# Nanobody against a Bacteroidota stress-response A/B barrel protein

The binder covers a patch that mixes a helical face, the edge of a strand and the loops between them. The target is a stress-response A/B barrel domain-containing protein from Bacteroidota, and the binder is a nanobody. Everything here, structures and binding outcomes alike, is computed by a model; nothing has been measured.

Target sequence: MKEEPVRHIVVLKFKDGASKEKVQQITDAFASLERKIPGITSFEHGVNNSQENLNKGFTHVFMVTFENIKARDAYLPHPEHQKFVELLTGSGILEDLFVVDFSLKLKK

Starting nanobody: QVQLQESGGGLVQPGGSLRLSCAASGSIENYLLMGWYRQAPGKQREQVATININDIIRYADSVKGRFTISRDNAKNTVYLQMNSLKPEDTAVYYCNAIYDDGNGIRRLSWGQGTQVTVSS

Numbering runs sequentially along each chain and follows no antibody scheme. On the target, the helical part of the patch offers V85 and T89 beside the polar Q82 and the acidic E86. The strand runs from E95 to V100, and P77 and L94 sit in loops. In the starting design, binder L32 and L33 (CDR1) lie on the helix, N52, N54 and R58 (CDR2) reach Q82, P77 and E86, and CDR3 runs along the strand. Framework residues Y37, Q44 and W110 add hydrogen bonds to T89, K22 and the backbone of E95. This design is the first reference.

## 1. Positions 32 and 96

The candidate combines L to M at position 32 with N to H at position 96. In the reference, L32 in CDR1 packs against target H81 and V85, while N96 in CDR3 only grazes T89.

For this pair, predicted target affinity versus the reference is much lower, so the reference stands. The model finds no placement it trusts, and the contacts offer no explanation for so large a drop.

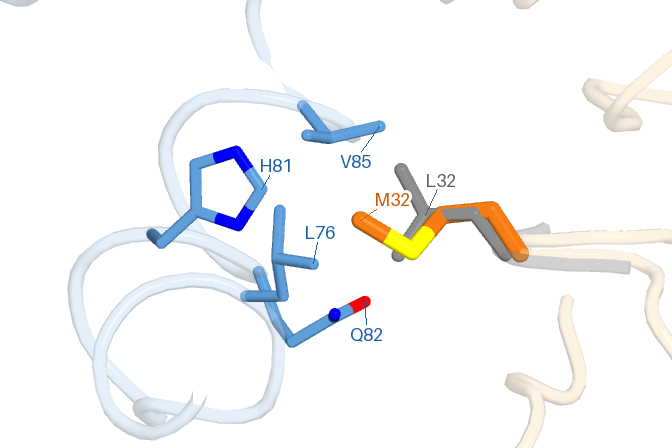
L to M at position 32, old side chain gray and new one orange, with target residues H81 and V85 among those in blue. These views use one predicted model apiece and draw its polar contacts as dashes; some don't hold up in repeat predictions, and the text doesn't count them.

## 2. Positions 58 and 105

Here R becomes M at position 58 and I becomes Y at position 105. R58 in CDR2 forms a salt bridge with target E86; I105 in CDR3 packs on V100.

Binding to the target under these substitutions is predicted to be severely impaired, and the reference is kept. No reliable pose emerges. Methionine carries no charge, so losing the salt bridge to E86 is a likely contributor.

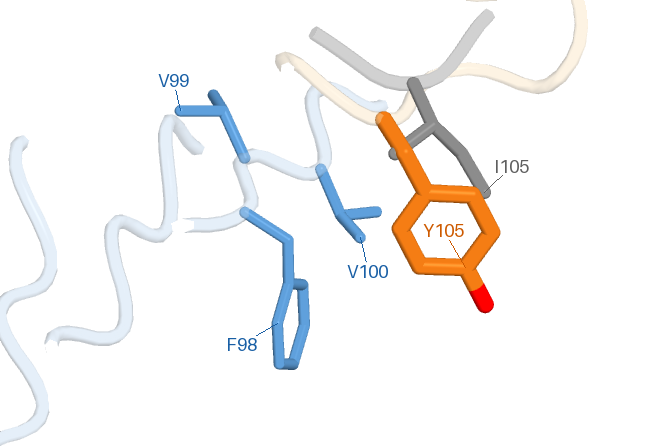
I to Y at position 105, near target residues F98, V99 and V100.

## 3. Positions 54 and 108

This candidate takes N to V at position 54 and L to Y at position 108. The side chain of N54 in CDR2 hydrogen-bonds to the backbone of target P77, and L108 in CDR3 packs between L94 and L97.

The variant's affinity probably sinks far below the reference, which is retained. The model cannot settle the complex. Valine's side chain cannot hydrogen-bond, so the tie to P77 may be part of the loss.

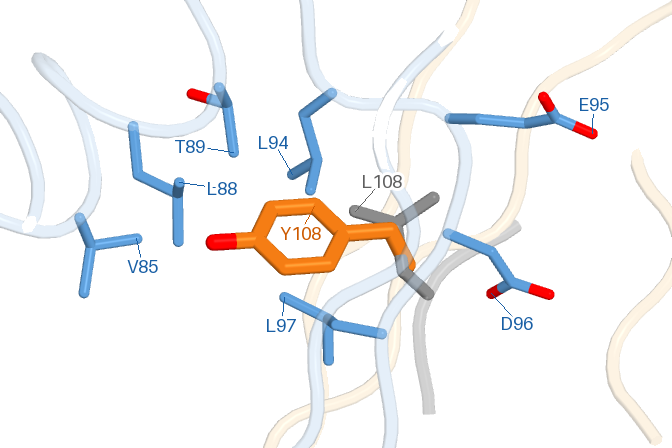
L to Y at position 108, laid onto the earlier design's pose, with target residues L94 and L97 among those drawn.

## 4. Positions 32, 52 and 105

Three substitutions come together: L to F at position 32, N to K at position 52 and I to V at position 105. The old residues pack on target H81 and V85 (L32), Q82 (N52) and V100 (I105).

Think of the trio as a steep predicted downgrade to binding; the reference is unchanged. Again the pose is unresolved. Valine is smaller than isoleucine and would offer V100 less nonpolar surface, though the other two changes could matter as much.

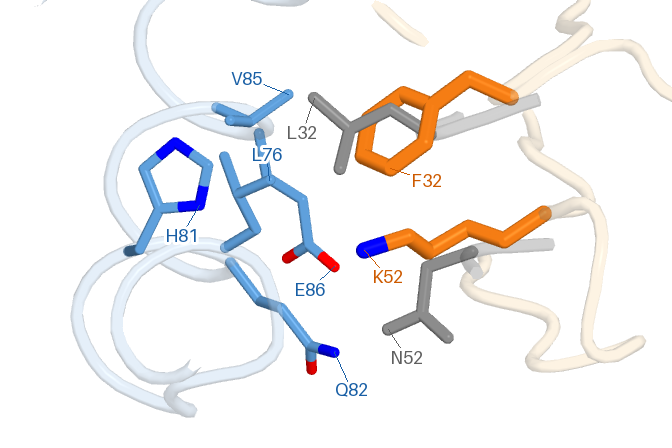
L to F at position 32 and N to K at position 52, beside target residues H81, Q82 and V85.

## 5. Positions 50 and 106

The candidate carries T to N at position 50 and R to F at position 106. T50 in CDR2 makes only marginal contact with target E86. R106 in CDR3 pairs with V99 backbone to backbone, and its side chain lies against the same residue.

The binder bearing both is predicted to engage the target far less tightly than the reference does, so neither is adopted. The interface is not confidently modelled. Phenylalanine is nonpolar, like V99, so simple polarity does not account for the result.

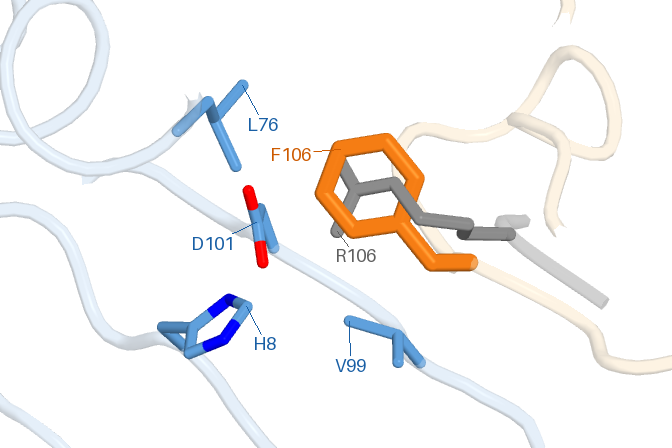
R to F at position 106, laid onto the earlier design's pose, with target residue V99 among those drawn.

## 6. Positions 52 and 108

N becomes L at position 52 and L becomes V at position 108. N52 rests on target Q82, and L108 on L94 and L97.

With both in place, predicted binding falls plainly, and the reference remains. The new contacts cannot be read with confidence. Valine is shorter than leucine and may fill the space by L94 and L97 less well, but leucine at position 52 shares the blame.

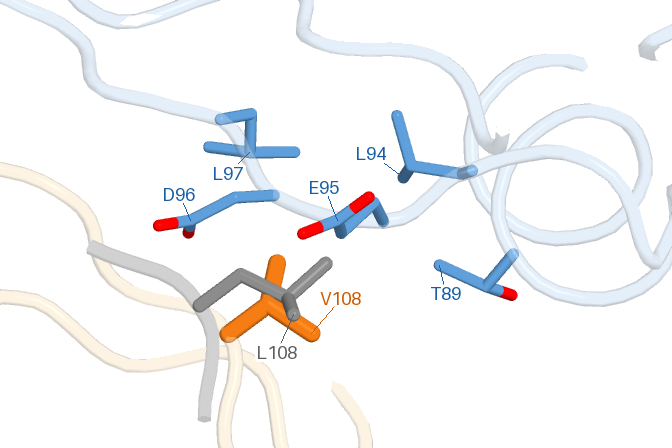
L to V at position 108, near target residues L94 and L97.

## 7. Positions 53, 106 and 107

This candidate joins I to Y at position 53, R to D at position 106 and R to H at position 107. I53 and R107 have only light contact, with target P77 and Q82 and with L97 and F98 respectively. R106 pairs with and packs on V99.

Predicted target affinity versus the reference is much lower, and all three are dropped. The model gives no dependable arrangement. A short, negatively charged aspartate is probably a poor neighbor for V99.

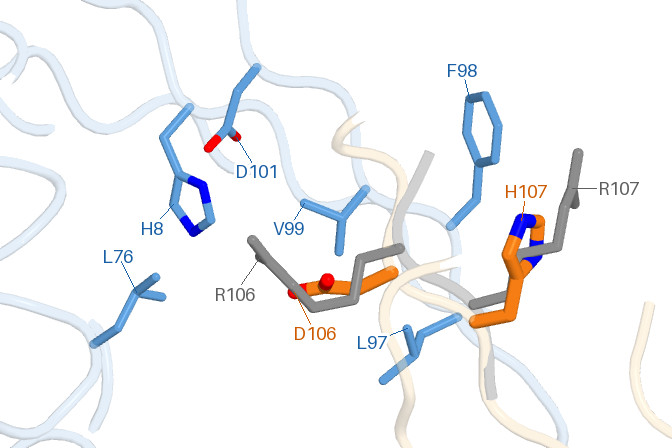
R to D at position 106 and R to H at position 107, near target residues L97, F98 and V99.

## 8. Positions 32 and 108

The substitutions are L to Q at position 32 and L to M at position 108. L32 packs on target H81 and V85; L108 packs on L94 and L97.

Binding to the target under this pair is predicted to be greatly improved, and both changes pass into the reference. Q32 now hydrogen-bonds to H81, while M108 keeps L94 and L97 and adds D96. Glutamine's polarity suits H81, and methionine stays nonpolar against the leucines; the pair was not separated.

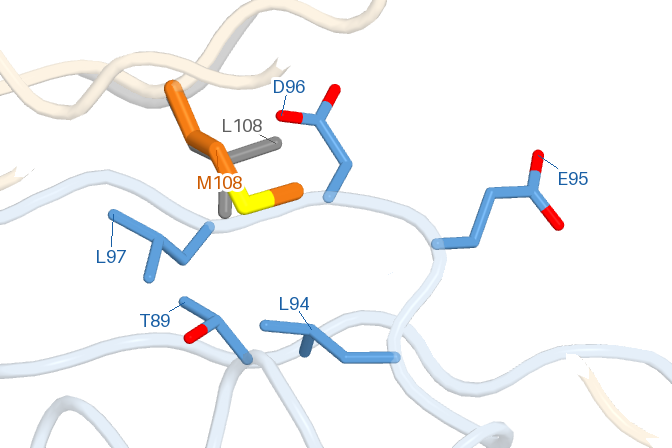
L to M at position 108, near target residues L94, D96 and L97.

## 9. Positions 33 and 58

L becomes W at position 33 and R becomes N at position 58. L33 packs on target V85 and E86. R58 packs on E86 and forms a salt bridge with it.

The variant's affinity probably sinks far below the reference, which carries on unchanged. W33 keeps its contacts and gains T89, but N58 hardly meets E86. Asparagine is uncharged, so the missing salt bridge is the likelier cause.

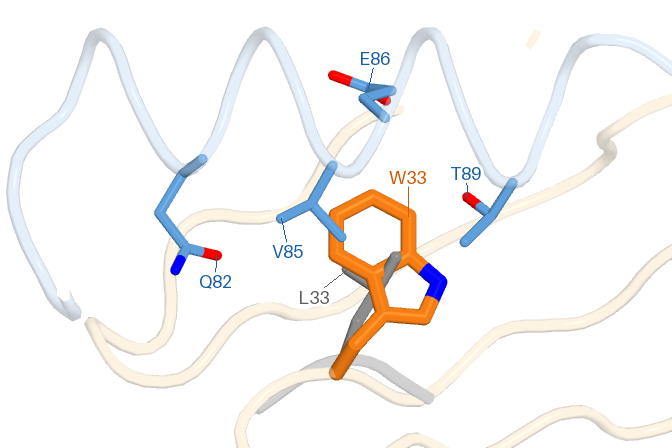
L to W at position 33, near target residues V85, E86 and T89.

## 10. Positions 54 and 108

The pair is N to V at position 54 and M to Y at position 108. N54 hydrogen-bonds to the backbone of target P77; M108 packs on L94, D96 and L97.

Think of this pair as a sharp predicted downgrade to binding, leaving the reference as it was. The model loses its grip on the pose. The same two new residues also failed when position 108 held leucine, and the lost hydrogen bond to P77 remains a plausible factor.

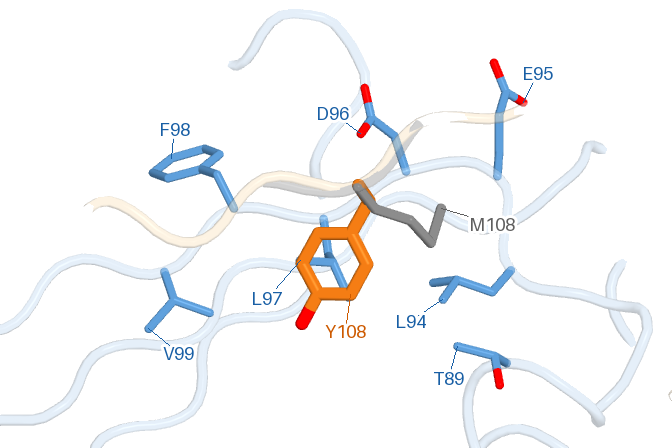
M to Y at position 108, laid onto the earlier design's pose, with target residues L94, D96 and L97 among those drawn.

## 11. Positions 50, 56 and 106

Three substitutions are made: T to V at position 50, I to D at position 56 and R to V at position 106. T50 hydrogen-bonds to target E86, I56 in CDR2 has no steady contact, and R106 pairs with and packs on V99.

The binder bearing them is predicted to engage the target more tightly than the reference does, and all three are carried forward. V50 packs on E86, D56 still touches nothing steadily, and I53 gains P77 and Q82. V106 keeps both contacts with V99, probably because the pairing uses backbone and valine matches valine in polarity.

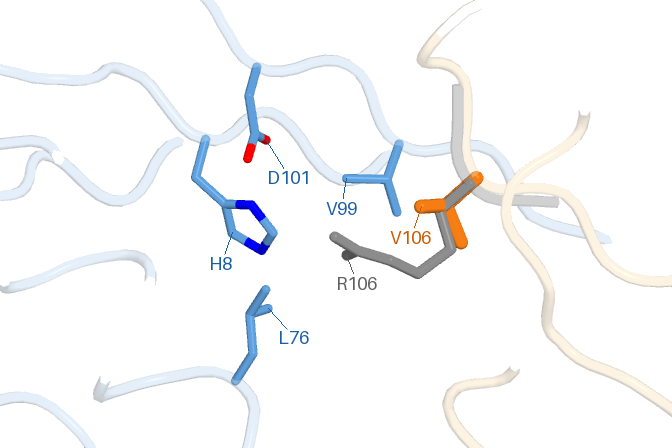
R to V at position 106, with target residue V99 among those drawn.

## 12. Positions 50, 53 and 107

The changes are V to K at position 50, I to E at position 53 and R to L at position 107. V50 packs on target E86, I53 on L76, P77 and Q82, and R107 brushes L97.

With these in place, predicted binding falls heavily, and the reference holds. No trustworthy pose results. Glutamate puts a charge where isoleucine met L76 and P77, a likely penalty, although the trio cannot be untangled.

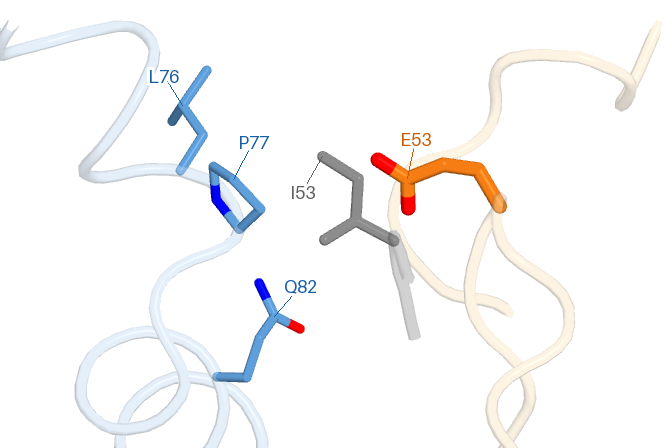
I to E at position 53, laid onto the earlier design's pose, near target residues L76, P77 and Q82.

## 13. Positions 50, 52 and 106

Here V becomes T at position 50, N becomes W at position 52 and V becomes I at position 106. The old residues meet target E86 (V50), Q82 (N52) and V99 (V106, by backbone pairing and packing).

Predicted target affinity versus the reference is much lower, so nothing is adopted. All three positions keep their partners: T50 adds a hydrogen bond to E86, and W52 adds V85. Yet L33 loses V85, E86 and T89, and that lost nonpolar packing may outweigh the gains.

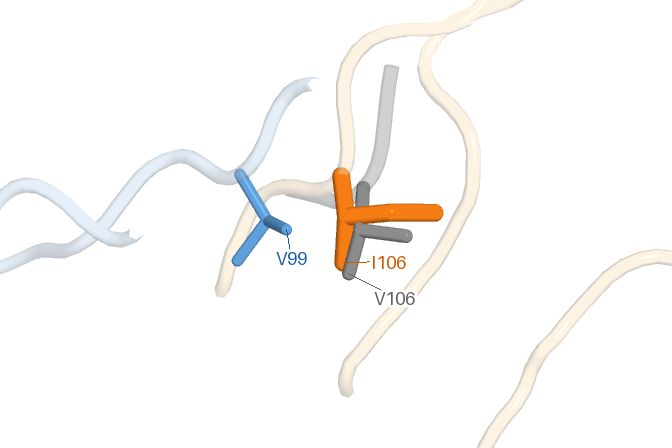
V to I at position 106, near target residue V99.

## 14. Positions 58 and 96

The candidate has R to F at position 58 and N to T at position 96. R58 forms the salt bridge with target E86; N96 lies at the fringe of T89.

Binding to the target under this pair is predicted to be badly impaired, and the reference stays. The placement is uncertain. Phenylalanine cannot replace arginine's positive charge opposite E86, which probably contributes.

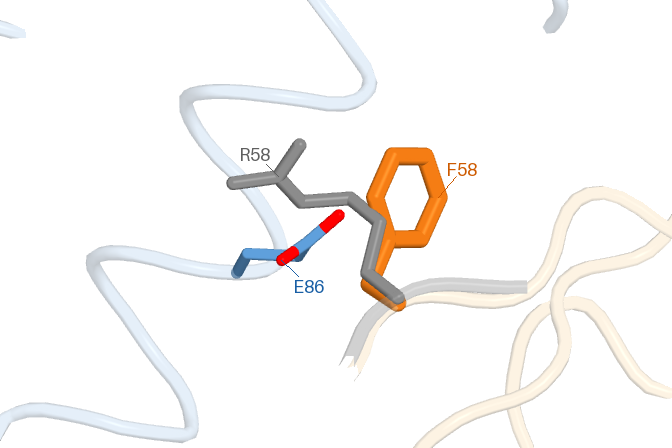
R to F at position 58, laid onto the earlier design's pose, near target residue E86.

## 15. Positions 33 and 50

L to W at position 33 is paired with V to T at position 50. L33 packs on target V85, E86 and T89, and V50 on E86.

The variant's affinity probably stays level with the reference, which is not replaced. W33 holds all three partners and R58 gains packing on E86, while T50 makes only slight contact there and I98 in CDR3 lets go of T89. These gains and losses may roughly cancel.

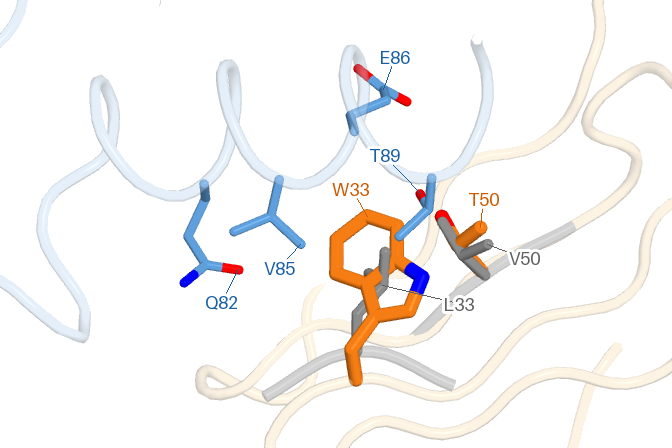
L to W at position 33 and V to T at position 50, near target residues V85, E86 and T89.

## 16. Positions 98 and 106

I becomes S at position 98 and V becomes A at position 106. I98 packs on target T89; V106 pairs with and packs on V99.

Think of these as a marked predicted downgrade to binding, with the reference untouched. The complex is left unresolved. Both new side chains are smaller, so reduced nonpolar contact is a reasonable suspect.

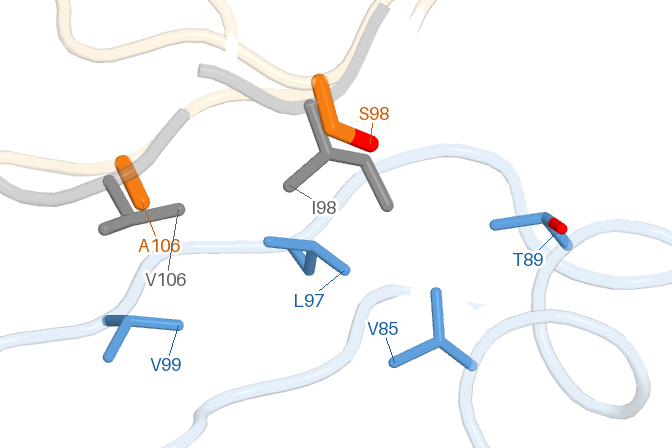
V to A at position 106 and I to S at position 98, with target residues T89 and V99 among those drawn.

## 17. Positions 33 and 96

The substitutions are L to W at position 33 and N to L at position 96. L33 packs on target V85, E86 and T89, while N96 has only passing contact with T89.

The binder bearing both is predicted to engage the target more tightly than the reference does, and both enter the reference. W33 keeps its partners, L96 now packs on T89, and R58 packs on E86 besides bridging it. V50 and I98 lose their contacts with E86 and T89. The larger nonpolar surface of the new pair probably compensates.

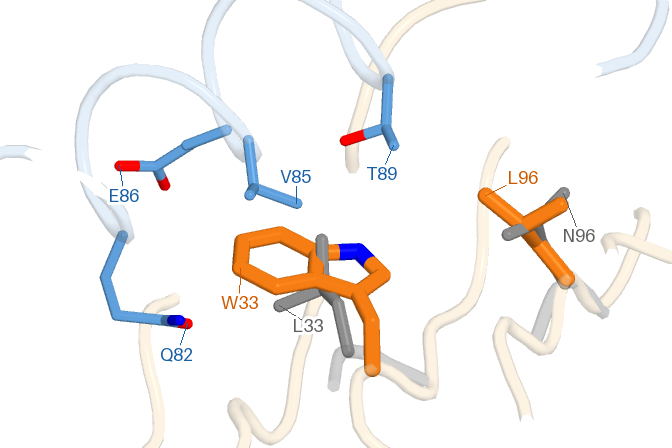
L to W at position 33 and N to L at position 96, near target residues V85, E86 and T89.

## 18. Positions 33, 52 and 96

This candidate has W to F at position 33, N to H at position 52 and L to Y at position 96. W33 packs on target V85, E86 and T89, N52 on Q82, and L96 on T89.

With the trio in place, predicted binding falls steeply, and the reference is kept. All three positions retain their partners, and H52 adds a hydrogen bond to E86. Elsewhere, Q44 loses K22 and N54 exchanges the P77 backbone for Q82. These mixed contacts do not clearly explain the size of the fall.

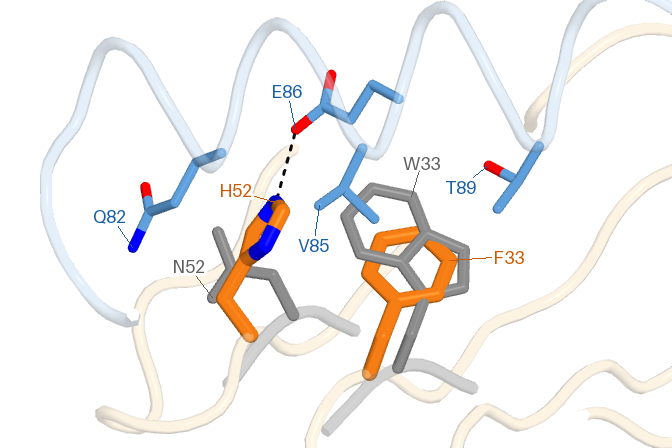
W to F at position 33 and N to H at position 52, near target residues Q82, V85, E86 and T89.

## 19. Positions 52 and 108

N becomes T at position 52 and M becomes V at position 108. N52 packs on target Q82; M108 packs on L94, E95, D96 and L97.

Predicted target affinity versus the reference is much lower, so the reference stands. T52 adds a hydrogen bond to Q82, and R107 gains a salt bridge with D96, but V108 keeps only D96 and L97. Valine's smaller side chain probably covers less of the strand.

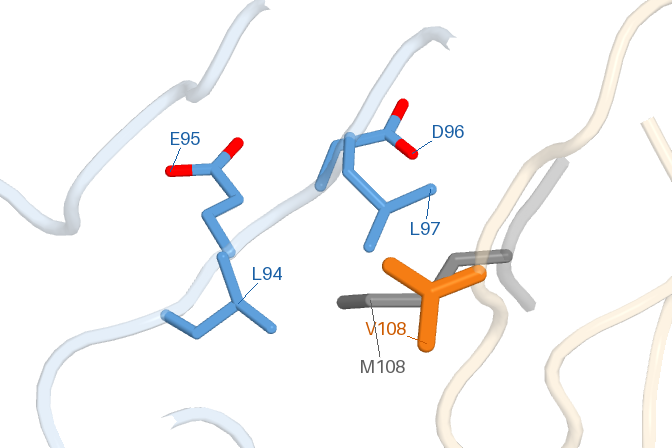
M to V at position 108, near target residues L94, E95, D96 and L97.

## The best design and what this target wants

The best design is the candidate from section 17. It is predicted to bind far better than the start and carries Q32, W33, V50, D56, L96, V106 and M108.

Final nanobody: QVQLQESGGGLVQPGGSLRLSCAASGSIENYQWMGWYRQAPGKQREQVAVININDDIRYADSVKGRFTISRDNAKNTVYLQMNSLKPEDTAVYYCLAIYDDGNGIVRMSWGQGTQVTVSS

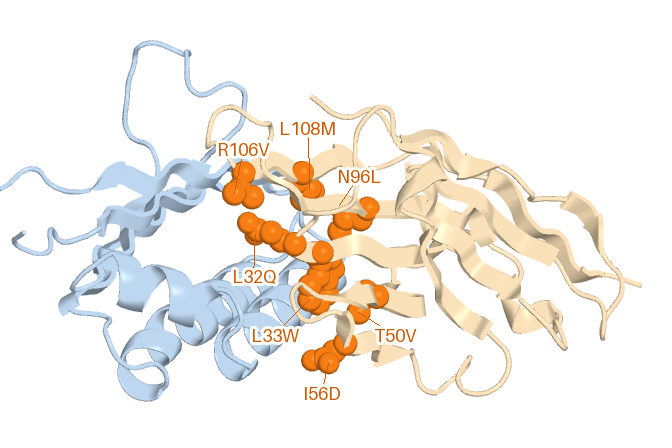
The whole final complex, target pale blue and binder pale orange, with side chains that differ from the start shown as orange spheres.

On the helix, the predictions favor a large nonpolar residue at binder position 33, where tryptophan covers V85, E86 and T89. It also appears in a level candidate and a failed one, so its partners matter. Leucine at position 96 fits beside T89; histidine, threonine and tyrosine all sat in losing combinations. Arginine at position 58 looks important for its charge opposite E86: methionine, asparagine and phenylalanine each came with a large predicted loss.

In CDR2, asparagine is favored at positions 52 and 54, facing Q82 and the backbone of P77, and isoleucine at position 53. Replacements there always accompanied a decline, even when a new hydrogen bond formed.

Along the strand, position 108 favors methionine against L94 and L97, with valine and tyrosine best avoided. Valine suits position 106 beside V99, while phenylalanine, aspartate, isoleucine and alanine fared badly in company. Isoleucine remains the favored choice at position 105, next to V100.

Most of these lessons come from substitutions made together, so they are leanings rather than isolated effects. The general advice is to keep the charge opposite E86, keep nonpolar bulk over V85, T89 and L97, and be wary of judging a substitution by its new contacts alone.